# Reshaping a Helical Minibinder Against a Bacterial Histidine Kinase

## The target and its site

The target was a histidine kinase from Eubacteriales, possibly a single domain of the full protein. Histidine kinases are signalling proteins that phosphorylate themselves on a histidine and pass the phosphate to a partner protein.

Target sequence: MKLRRFDEVTQMFVVNAAQMAYLENAPKTQMMLQMFCELLRYFYKGDTQVLLSKELEALRNYIDIQKIRYGNRFDITYLNCSGFEDININHLSVIDFVDHILNNALVQYEGIIALTVEIKDTNGIFLRVILKKDMKKEEFSRPLAEMGDVNV

The binder was a 92-residue helical minibinder.

Starting binder sequence: MEERERNRRLKEIAEEKLDRLEKVIERLDPEDRRIYRKVLRALRALVSYAARQADDDDEESPEAGYQVLLRLIEFLLEILGDDFIFDFFRRR

In silico complex, binder last:
């Protein structure tokens, strides 16, 4: 018997679970499992480099799932992201950065949180995240593109 | 009520299994741990949704959601907890 790849087996199991939710008359659970399946498909990509547009799409899906848990505990705004759709970045680098900031803030602070995710082009392309809580701001920044990424 | 008590027990079971899954994930190699931490956070969000269904006047039963999620969590505990199964499924 051939063993399947873990990512393939996990995705098939989630698809089956969504089908069972549909058959058991749980359409909202089915919808959430479909969103989860799309997210897993992206998380398990084998590529080390991805388009920023694909990473931002996956980030939005991940955040939508987090909003299910947290509701109005946080809001997120995306600024200046459309001009950079075709750059290559490390897979999951944007999602991990935002996830780290968001979840640390949710653990440490009980009030409403606002995040702004912005792409800046100042001596290189940077991801900027602004965290607002209680009228206080914190800013986090990291580079997104390496020298010579256009050669690959 | 029986339904409310059953849903509370299902929530407790799911949260316990998610806590066990977290311990398994934290022992993974850094590359895998990075991915599965996000998977875990998404699963916690789905369990939270099922918990809120008990408070809504929604036709969907929270029990159906919990049972489906528990099957998924148990599957992940099984395959991530067996190093032979996990390594065999991963390509390098």
């Amino acid at each position: 018997m051939k063993l399947r790849r873990f990512d393939e087996v996990t995705q098939m199991f989630v698809v089956n679970a969504a089908q069972m939710a549909y058959l058991e008359n749980a359409p909202k659970t089915q919808m959430m499992l479909q969103m989860f399946c799309e997210l897993l498909r992206y998380f398990y990509k084998g590529d080390t480099q991805v388009l920023l547009s694909k990473e931002l799409e996956a980030l939005r899906n991940y955040i939508d799932i987090q909003k299910i848990r947290y509701g109005n505990r946080f809001d997120i705004t995306y600024l200046n992201c459309s001009g950079f759709e075709d750059i290559n970045i490390n897979h999951l680098s944007v999602i991990d950065f935002v996830d780290h900031i968001l979840n640390n803030a949710l653990v440490q602070y009980e009030g409403i949180i606002a995040l702004t995710v912005e792409i800046k082009d100042t001596n290189g392309i940077f991801l900027r995240v602004i965290l607002k809580k209680d009228m206080k701001k914190e800013e986090f920044s990291r580079p997104l593109a390496e020298m010579g990424d256009v050669n690959v | 009520m029986e339904e409310r008590e059953r849903n509370r027990r299902l929530k407790e079971i799911a949260e316990e299994k998610l806590d066990r899954l977290e311990k398994v994930i934290e022992r993974l190699d850094p590359e895998d741990r990075r991915i599965y931490r996000k998977v875990l956070r998404a699963l916690r969000a789905l369990v939270s949704y099922a918990a809120r269904q008990a408070d809504d006047d929604d036709e969907e039963s929270p029990e159906a959601g919990y049972q489906v999620l528990l099957r998924l969590i148990e599957f992940l505990l099984e395959i991530l907890g067996d190093d032979f199964i996990f390594d065999f499924f991963r390509r390098r």

The site was mostly helical. Its greasy centre included the target's Phe13, Met32, Phe36, Phe43 and Ile65. Charged residues lay around it: the target's Asp96 and Asp99 on one side, Lys28 and Glu24 on another, and Arg69 nearby. The binder covered this surface mainly with helices 2 and 3, while a loop between them reached Lys28.

Everything reported here, structures and outcomes alike, was computed by a model; nothing was measured at the bench. Each design was compared with the incumbent, the best design so far, and replaced it only if it was predicted to be better.

## The connecting loop and the face of helix 2

The first design carried E60D, in the loop between helices 2 and 3. The mutation was predicted to be tolerated, with no real change, and the incumbent stayed. The binder's Glu60 had hydrogen-bonded to the target's Thr29 and to the backbone of Lys28 and Thr29. Asp60 kept all of these bonds, probably because it offers the same acidic group on a shorter side chain.

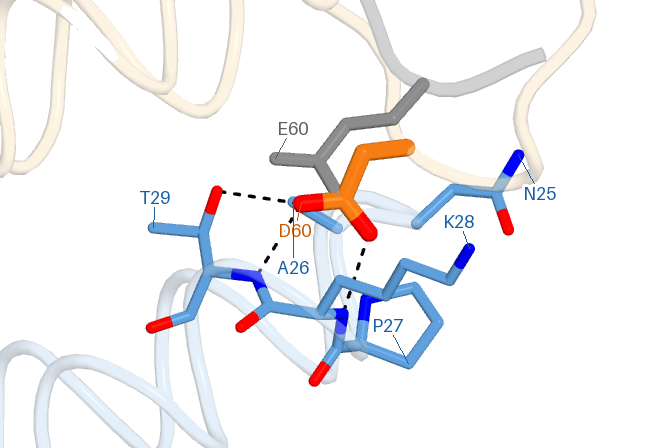
Close-up of E60D, with the old side chain in gray, the new one in orange and the target's Asn25, Ala26, Pro27, Lys28 and Thr29 in blue. Dashes in these pictures mark polar contacts in a single prediction; the description keeps to bonds found in a majority of the models.

The next design, L46E, changed the middle of helix 2. It was strongly disfavored by the calculation, so the incumbent was kept. The binder's Leu46 had rested against the target's Met32 and Phe36. With Glu46 the model found no binding arrangement it could trust, so no new contacts can be read. A likely reason is that a charged side chain is poorly suited to such a greasy patch.

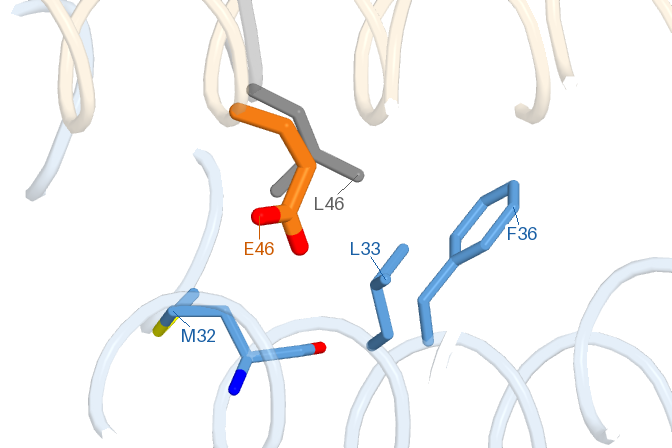
Close-up of L46E beside the target's Met32, Leu33 and Phe36.

R41Y/S48M/L72R/F89P altered helices 2, 3 and 4 together. This design was predicted to be severely damaging and was dropped. In the incumbent, the binder's Arg41 formed a salt bridge with the target's Asp99, Ser48 touched Arg69, Leu72 sat against Phe13, Val14 and Phe36, and Phe89 met Arg5 and Phe6. The model again gave no reliable arrangement. Losing the charge pairing at position 41 and placing a charge among greasy residues at 72 may both have hurt, but the four effects cannot be separated.

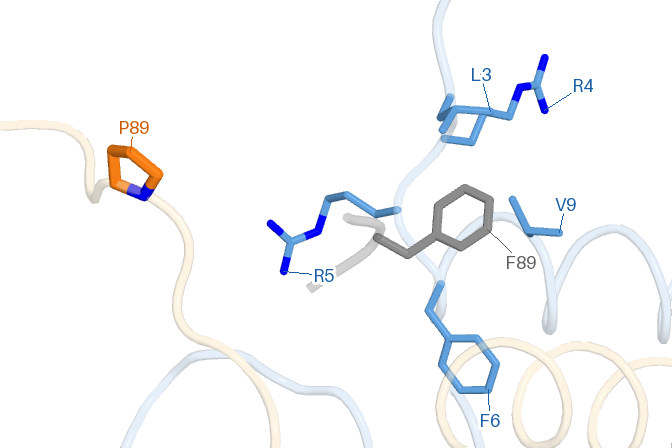
Close-up of F89P, laid onto the earlier design's pose, near the target's Leu3, Arg4, Arg5, Phe6 and Val9.

A42M enlarged a small residue on helix 2. It outperformed the incumbent in silico by a wide margin and was carried forward. The binder's Ala42 had touched only the target's Phe36; Met42 reached Phe36, Leu39, Phe43, Tyr62 and Ile65. The longer, greasy side chain probably covered more of this nonpolar surface, outweighing the loss of a few contacts made by the neighbouring Val39 and Arg41.

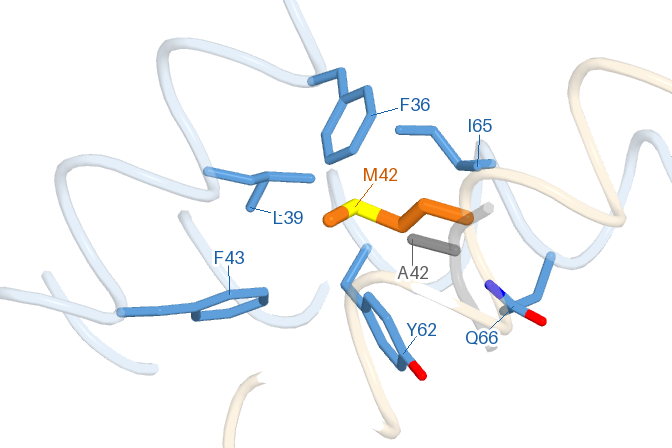
Close-up of A42M with the target's Phe36, Leu39, Phe43, Tyr62, Ile65 and Gln66.

## The outer positions and the Ile65 contact

With Met42 in place, E60D/R71K/I79D/D83E was tried. The calculation rated this design level with the incumbent, which remained. Asp60 again kept the loop's hydrogen bonds, and Lys71 still met the target's Met20, as Arg71 had. Asp79 gave up weak contacts with the target's Phe6, Val9 and Thr10, and Glu83 lost its contact with Phe6. These outer contacts may have counted for little, though small gains and losses could also have cancelled within the group.

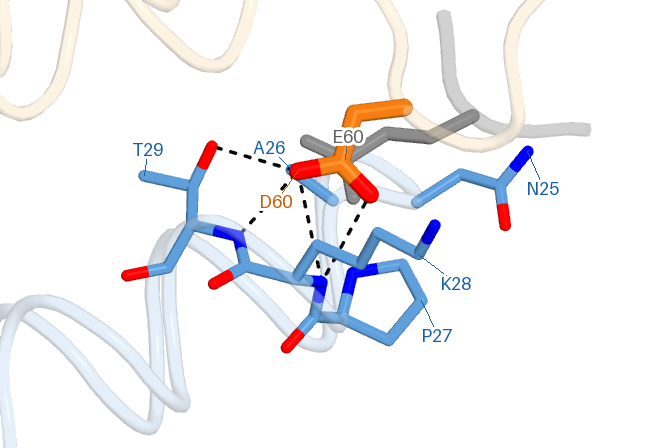
Close-up of E60D with the target's Asn25, Ala26, Pro27, Lys28 and Thr29.

D32N, near the start of helix 2, was predicted to be harmless, and the incumbent did not change. The binder's Asp32 and its replacement Asn32 both lay against the target's Leu3. The two side chains are nearly the same size, and the lost negative charge had no salt bridge here to break.

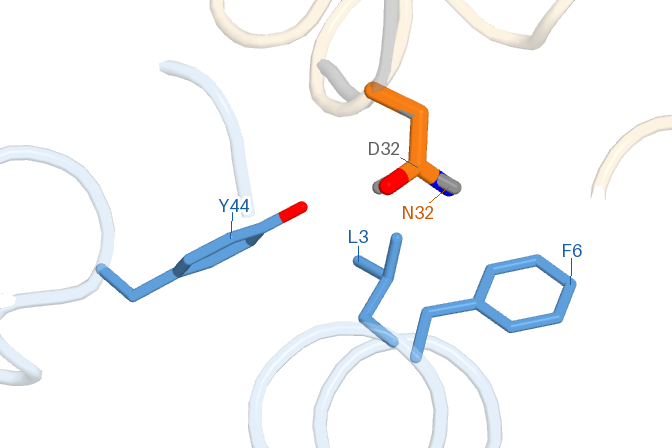
Close-up of D32N near the target's Leu3, Phe6 and Tyr44.

A45D placed an acid on helix 2. It was predicted to be highly damaging, and the incumbent held. The binder's Ala45 had touched the target's Ile65. Asp45 touched Ile65, Gln66 and Arg69 and even gained a hydrogen bond to Gln66, so the contacts alone do not account for the drop. One plausible cost is a larger, charged group pressed against greasy Ile65.

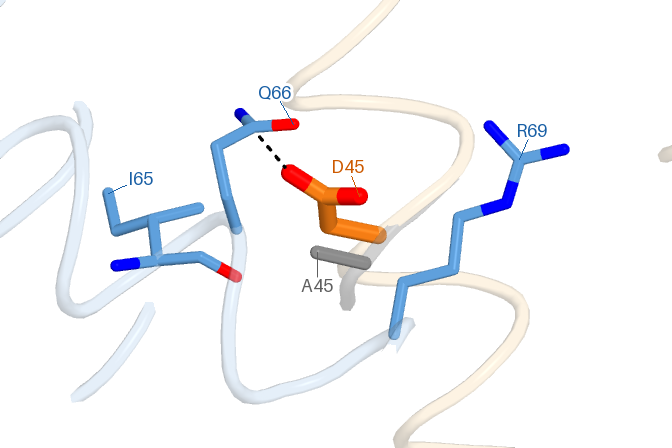
Close-up of A45D with the target's Ile65, Gln66 and Arg69.

A45V tested the same position with a nonpolar side chain. It too underperformed in silico, though less severely, and was set aside. Val45 touched the target's Ile65, Gln66, Ile68 and Arg69, more than Ala45 had. Since added contacts brought no benefit, the site may simply have favored the smaller residue.

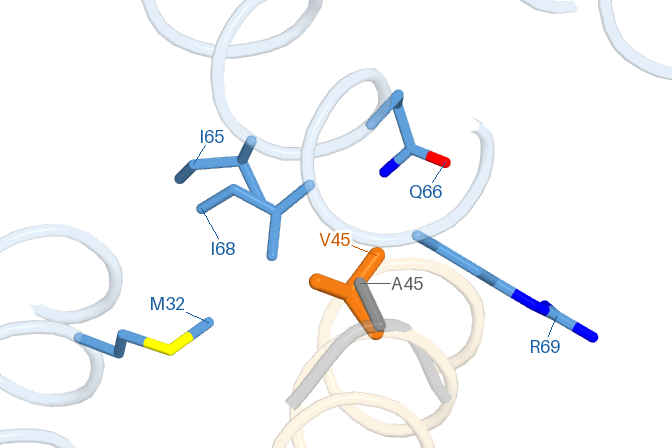
Close-up of A45V with the target's Met32, Ile65, Gln66, Ile68 and Arg69.

E59K reversed a charge in the loop. The mutation was predicted to be tolerated, leaving the incumbent in place. The binder's Glu59 had formed a salt bridge with the target's Lys28, whereas Lys59 made no steady contact, as expected for two like charges. That salt bridge apparently contributed little to the predicted binding.

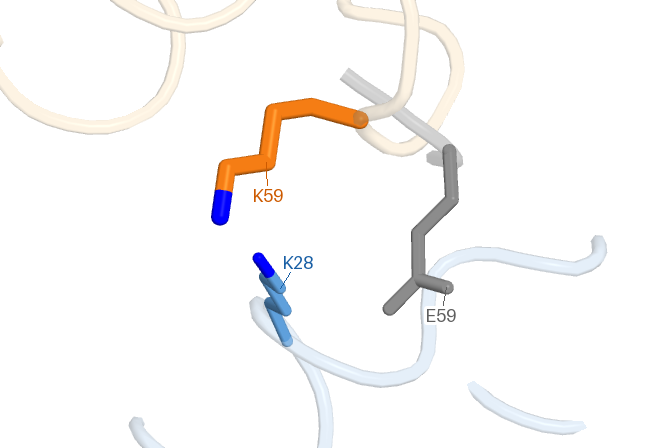
Close-up of E59K near the target's Lys28.

V39T/M42Q/E59Q/A64L combined two helix 2 mutations with one in the loop and one at helix 3. The calculation disfavored this design heavily, and it was not kept. The binder's Val39 had met the target's Phe36, Met42 had covered the greasy pocket described earlier, Glu59 had paired with Lys28, and Ala64 had lain loosely near Glu24 and Ala26. No trustworthy arrangement was found. More polar side chains at 39 and 42 are plausible causes, but the group leaves the blame unassigned.

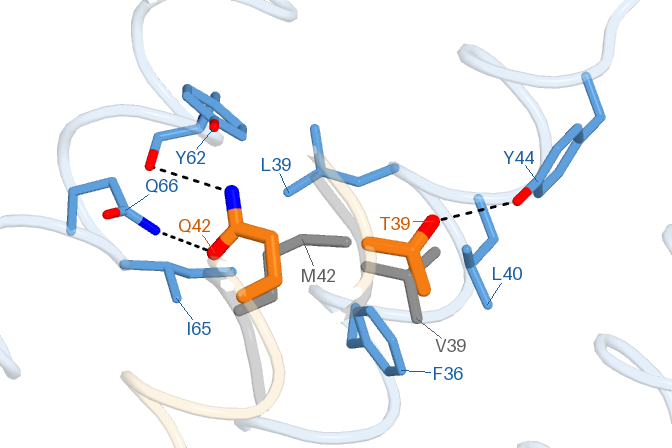
Close-up of M42Q and V39T with the target's Phe36, Leu39, Leu40, Tyr44, Tyr62, Ile65 and Gln66.

## Around Phe36: position 43 and helix 3

L43V trimmed a greasy side chain on helix 2. It was predicted to be harmless, and the incumbent stayed. The binder's Val43 still rested on the target's Phe36, as Leu43 had, so the smaller nonpolar group was probably sufficient.

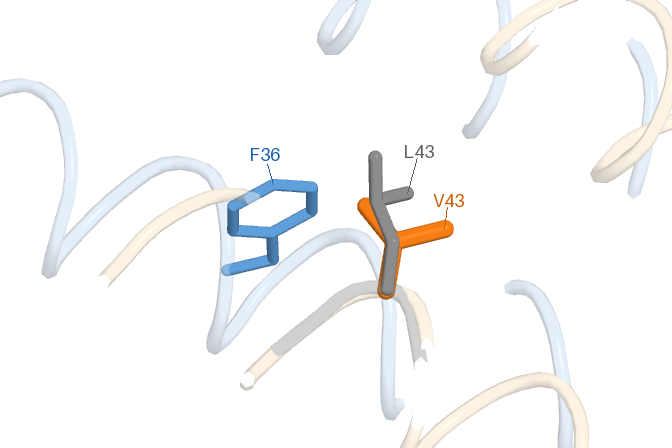
Close-up of L43V beside the target's Phe36.

L43A went further at the same position and also made no real difference in silico, so nothing was carried forward. Ala43 had only a faint contact with the target's Phe36. Together with L43V, this suggests that side-chain size at 43 mattered little to the prediction.

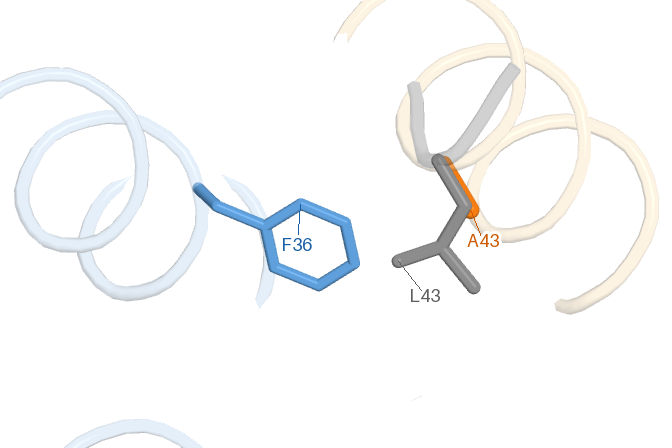
Close-up of L43A beside the target's Phe36.

L76F introduced an aromatic ring on helix 3. It was favored by the calculation, a plain improvement, and became the new incumbent. The binder's Leu76 had touched the target's Thr10; Phe76 kept that contact and added Phe36. The larger aromatic surface likely helped, even though Tyr36 of the binder lost its contacts with the target's Phe6 and Thr10.

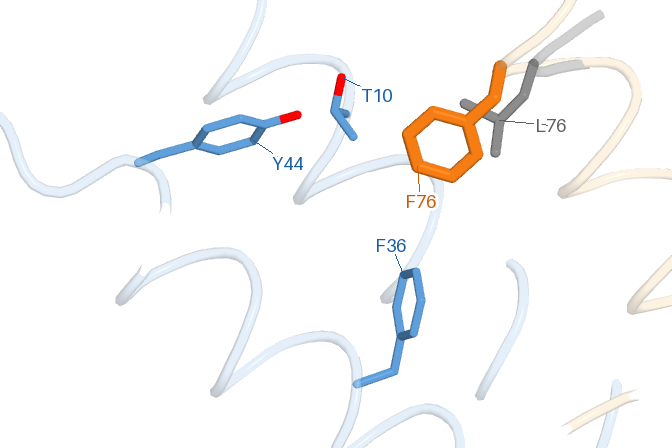
Close-up of L76F with the target's Thr10, Phe36 and Tyr44.

## The end of helix 2, helix 3 and helix 4

Y49L, late in helix 2, was predicted to be tolerated against the Phe76 design, which remained the incumbent. The binder's Tyr49 and Leu49 both met the target's Lys28, Met32 and Ile68. The aromatic ring therefore seemed dispensable here.

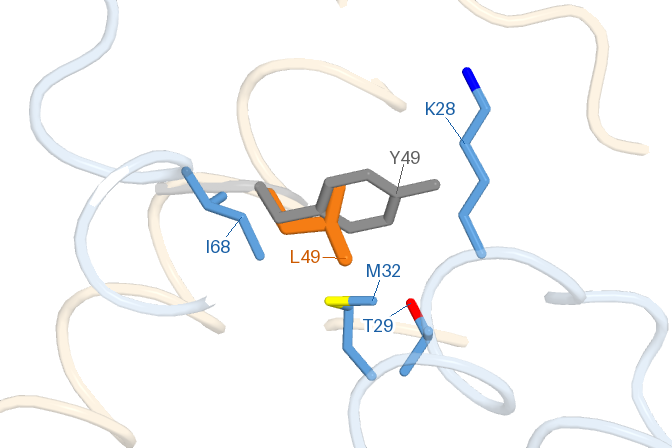
Close-up of Y49L with the target's Lys28, Thr29, Met32 and Ile68.

F86E, on helix 4, likewise scarcely shifted the prediction and was not adopted. Neither the binder's Phe86 nor Glu86 had a steady contact with the target, which fits the flat result.

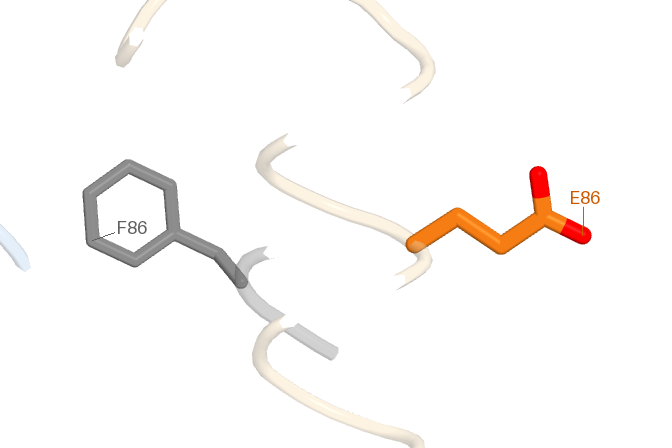
Close-up of F86E, with the old binder laid onto the new pose and no target residue close enough to be drawn.

Y49L/A64V/V68I/F86E joined those two mutations to a pair on helix 3. This design was predicted to be advantageous, again by a plain margin, and all four mutations were carried forward. Val64 touched the target's Glu24 and Ala26, where Ala64 had met only Glu24. Ile68 kept Val68's contacts with Ala17, Met20 and Ala21. Leu49 now met only Met32, and Glu86 still touched nothing. Because Y49L and F86E had each been neutral alone, the slightly larger greasy side chains at 64 and 68 may have helped, but neither was tested separately.

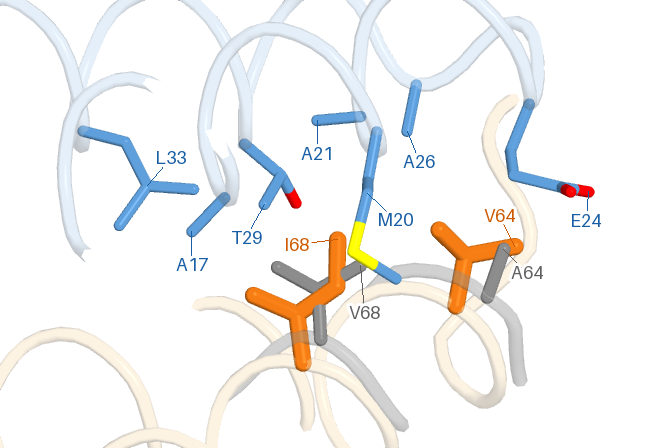
Close-up of V68I and A64V with the target's Ala17, Met20, Ala21, Glu24, Ala26, Thr29 and Leu33.

D82E, in the loop before helix 4, was predicted to be harmless and did not displace the incumbent. Neither the binder's Asp82 nor Glu82 steadily touched the target, and both carry the same charge.

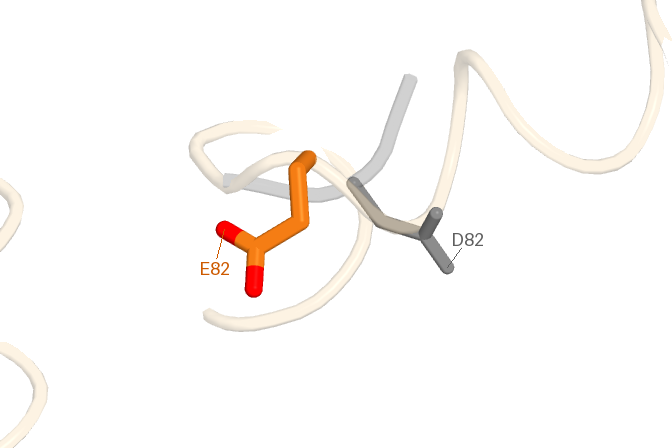
Close-up of D82E, with no target residue close enough to be drawn.

L43N/A45T/L46F/I68R changed three helix 2 positions and one on helix 3. It was predicted to be damaging, to a plain degree, and was rejected. Asn43 kept the target's Phe36, and Thr45 gained a hydrogen bond to the backbone of Ile65. Phe46 lost Phe36 but reached Thr29. Arg68 gained a salt bridge with Glu24 while losing Ala17 and Ala21. The new polar contacts evidently did not compensate, though the group does not show which mutation cost most.

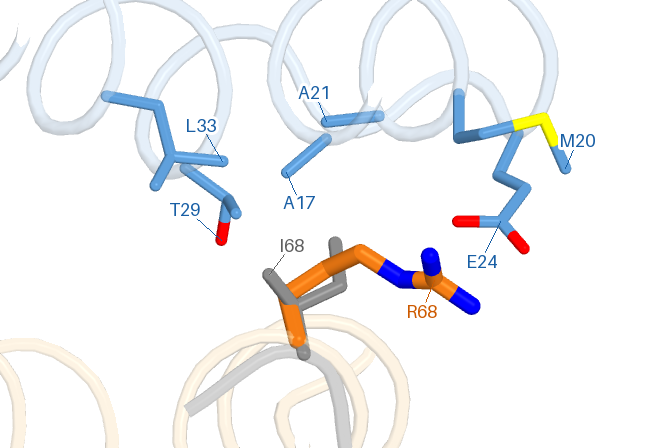
Close-up of I68R with the target's Ala17, Met20, Ala21, Glu24, Thr29 and Leu33.

## The resulting binder

The best design overall was the one carrying A42M, L76F, Y49L, A64V, V68I and F86E. It outperformed the starting design in silico by a large margin.

Final binder sequence: MEERERNRRLKEIAEEKLDRLEKVIERLDPEDRRIYRKVLRMLRALVSLAARQADDDDEESPEVGYQILLRLIEFFLEILGDDFIEDFFRRR

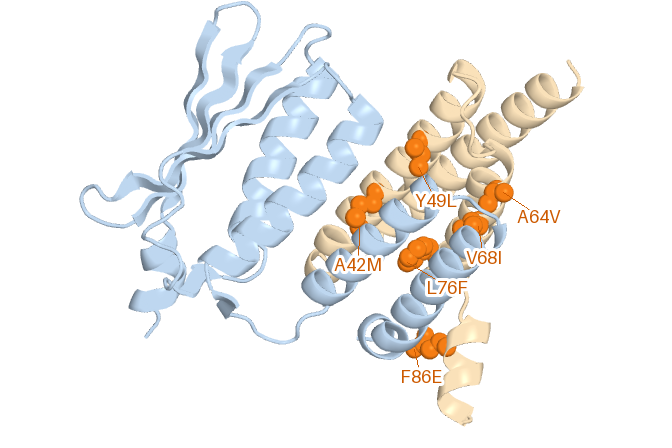
The whole final complex, with the target in pale blue, the binder in pale orange and the side chains that differ from the start as orange spheres.

## What this target wants from a binder

The predictions favor a greasy centre built from helices 2 and 3. Position 42 gave the clearest gain, with a long, nonpolar Met spread across the target's Phe36, Leu39, Phe43, Tyr62 and Ile65. Position 76 favored Phe, which reached Thr10 and Phe36. Position 46 is best kept as Leu: Glu was strongly disfavored alone, and Phe appeared only within a losing group.

Size needs care at position 45, beside the target's Ile65. Ala is the safest choice there, since Asp and Val each did worse alone and Thr belonged to a losing group. On helix 3, Val64 and Ile68 arrived in a favored group, while Leu64 and Arg68 appeared in disfavored ones. That leans toward modest nonpolar side chains, without proving it.

Around the centre, the final model pairs the binder's Arg34 and Lys38 with the target's Asp96, and Arg41 with Asp99. Keeping these positive charges is sensible, although none was tested alone. At position 60, either acid served to hold the target's Lys28 and Thr29.

Other positions looked more forgiving. Position 43 accepted Val or Ala, 49 accepted Leu, and 59 accepted even a reversed charge; 32, 82 and 86 tolerated the single mutations tried. What the predictions most advise against is placing charge in the greasy centre, or assuming that an extra contact or hydrogen bond must bring a gain.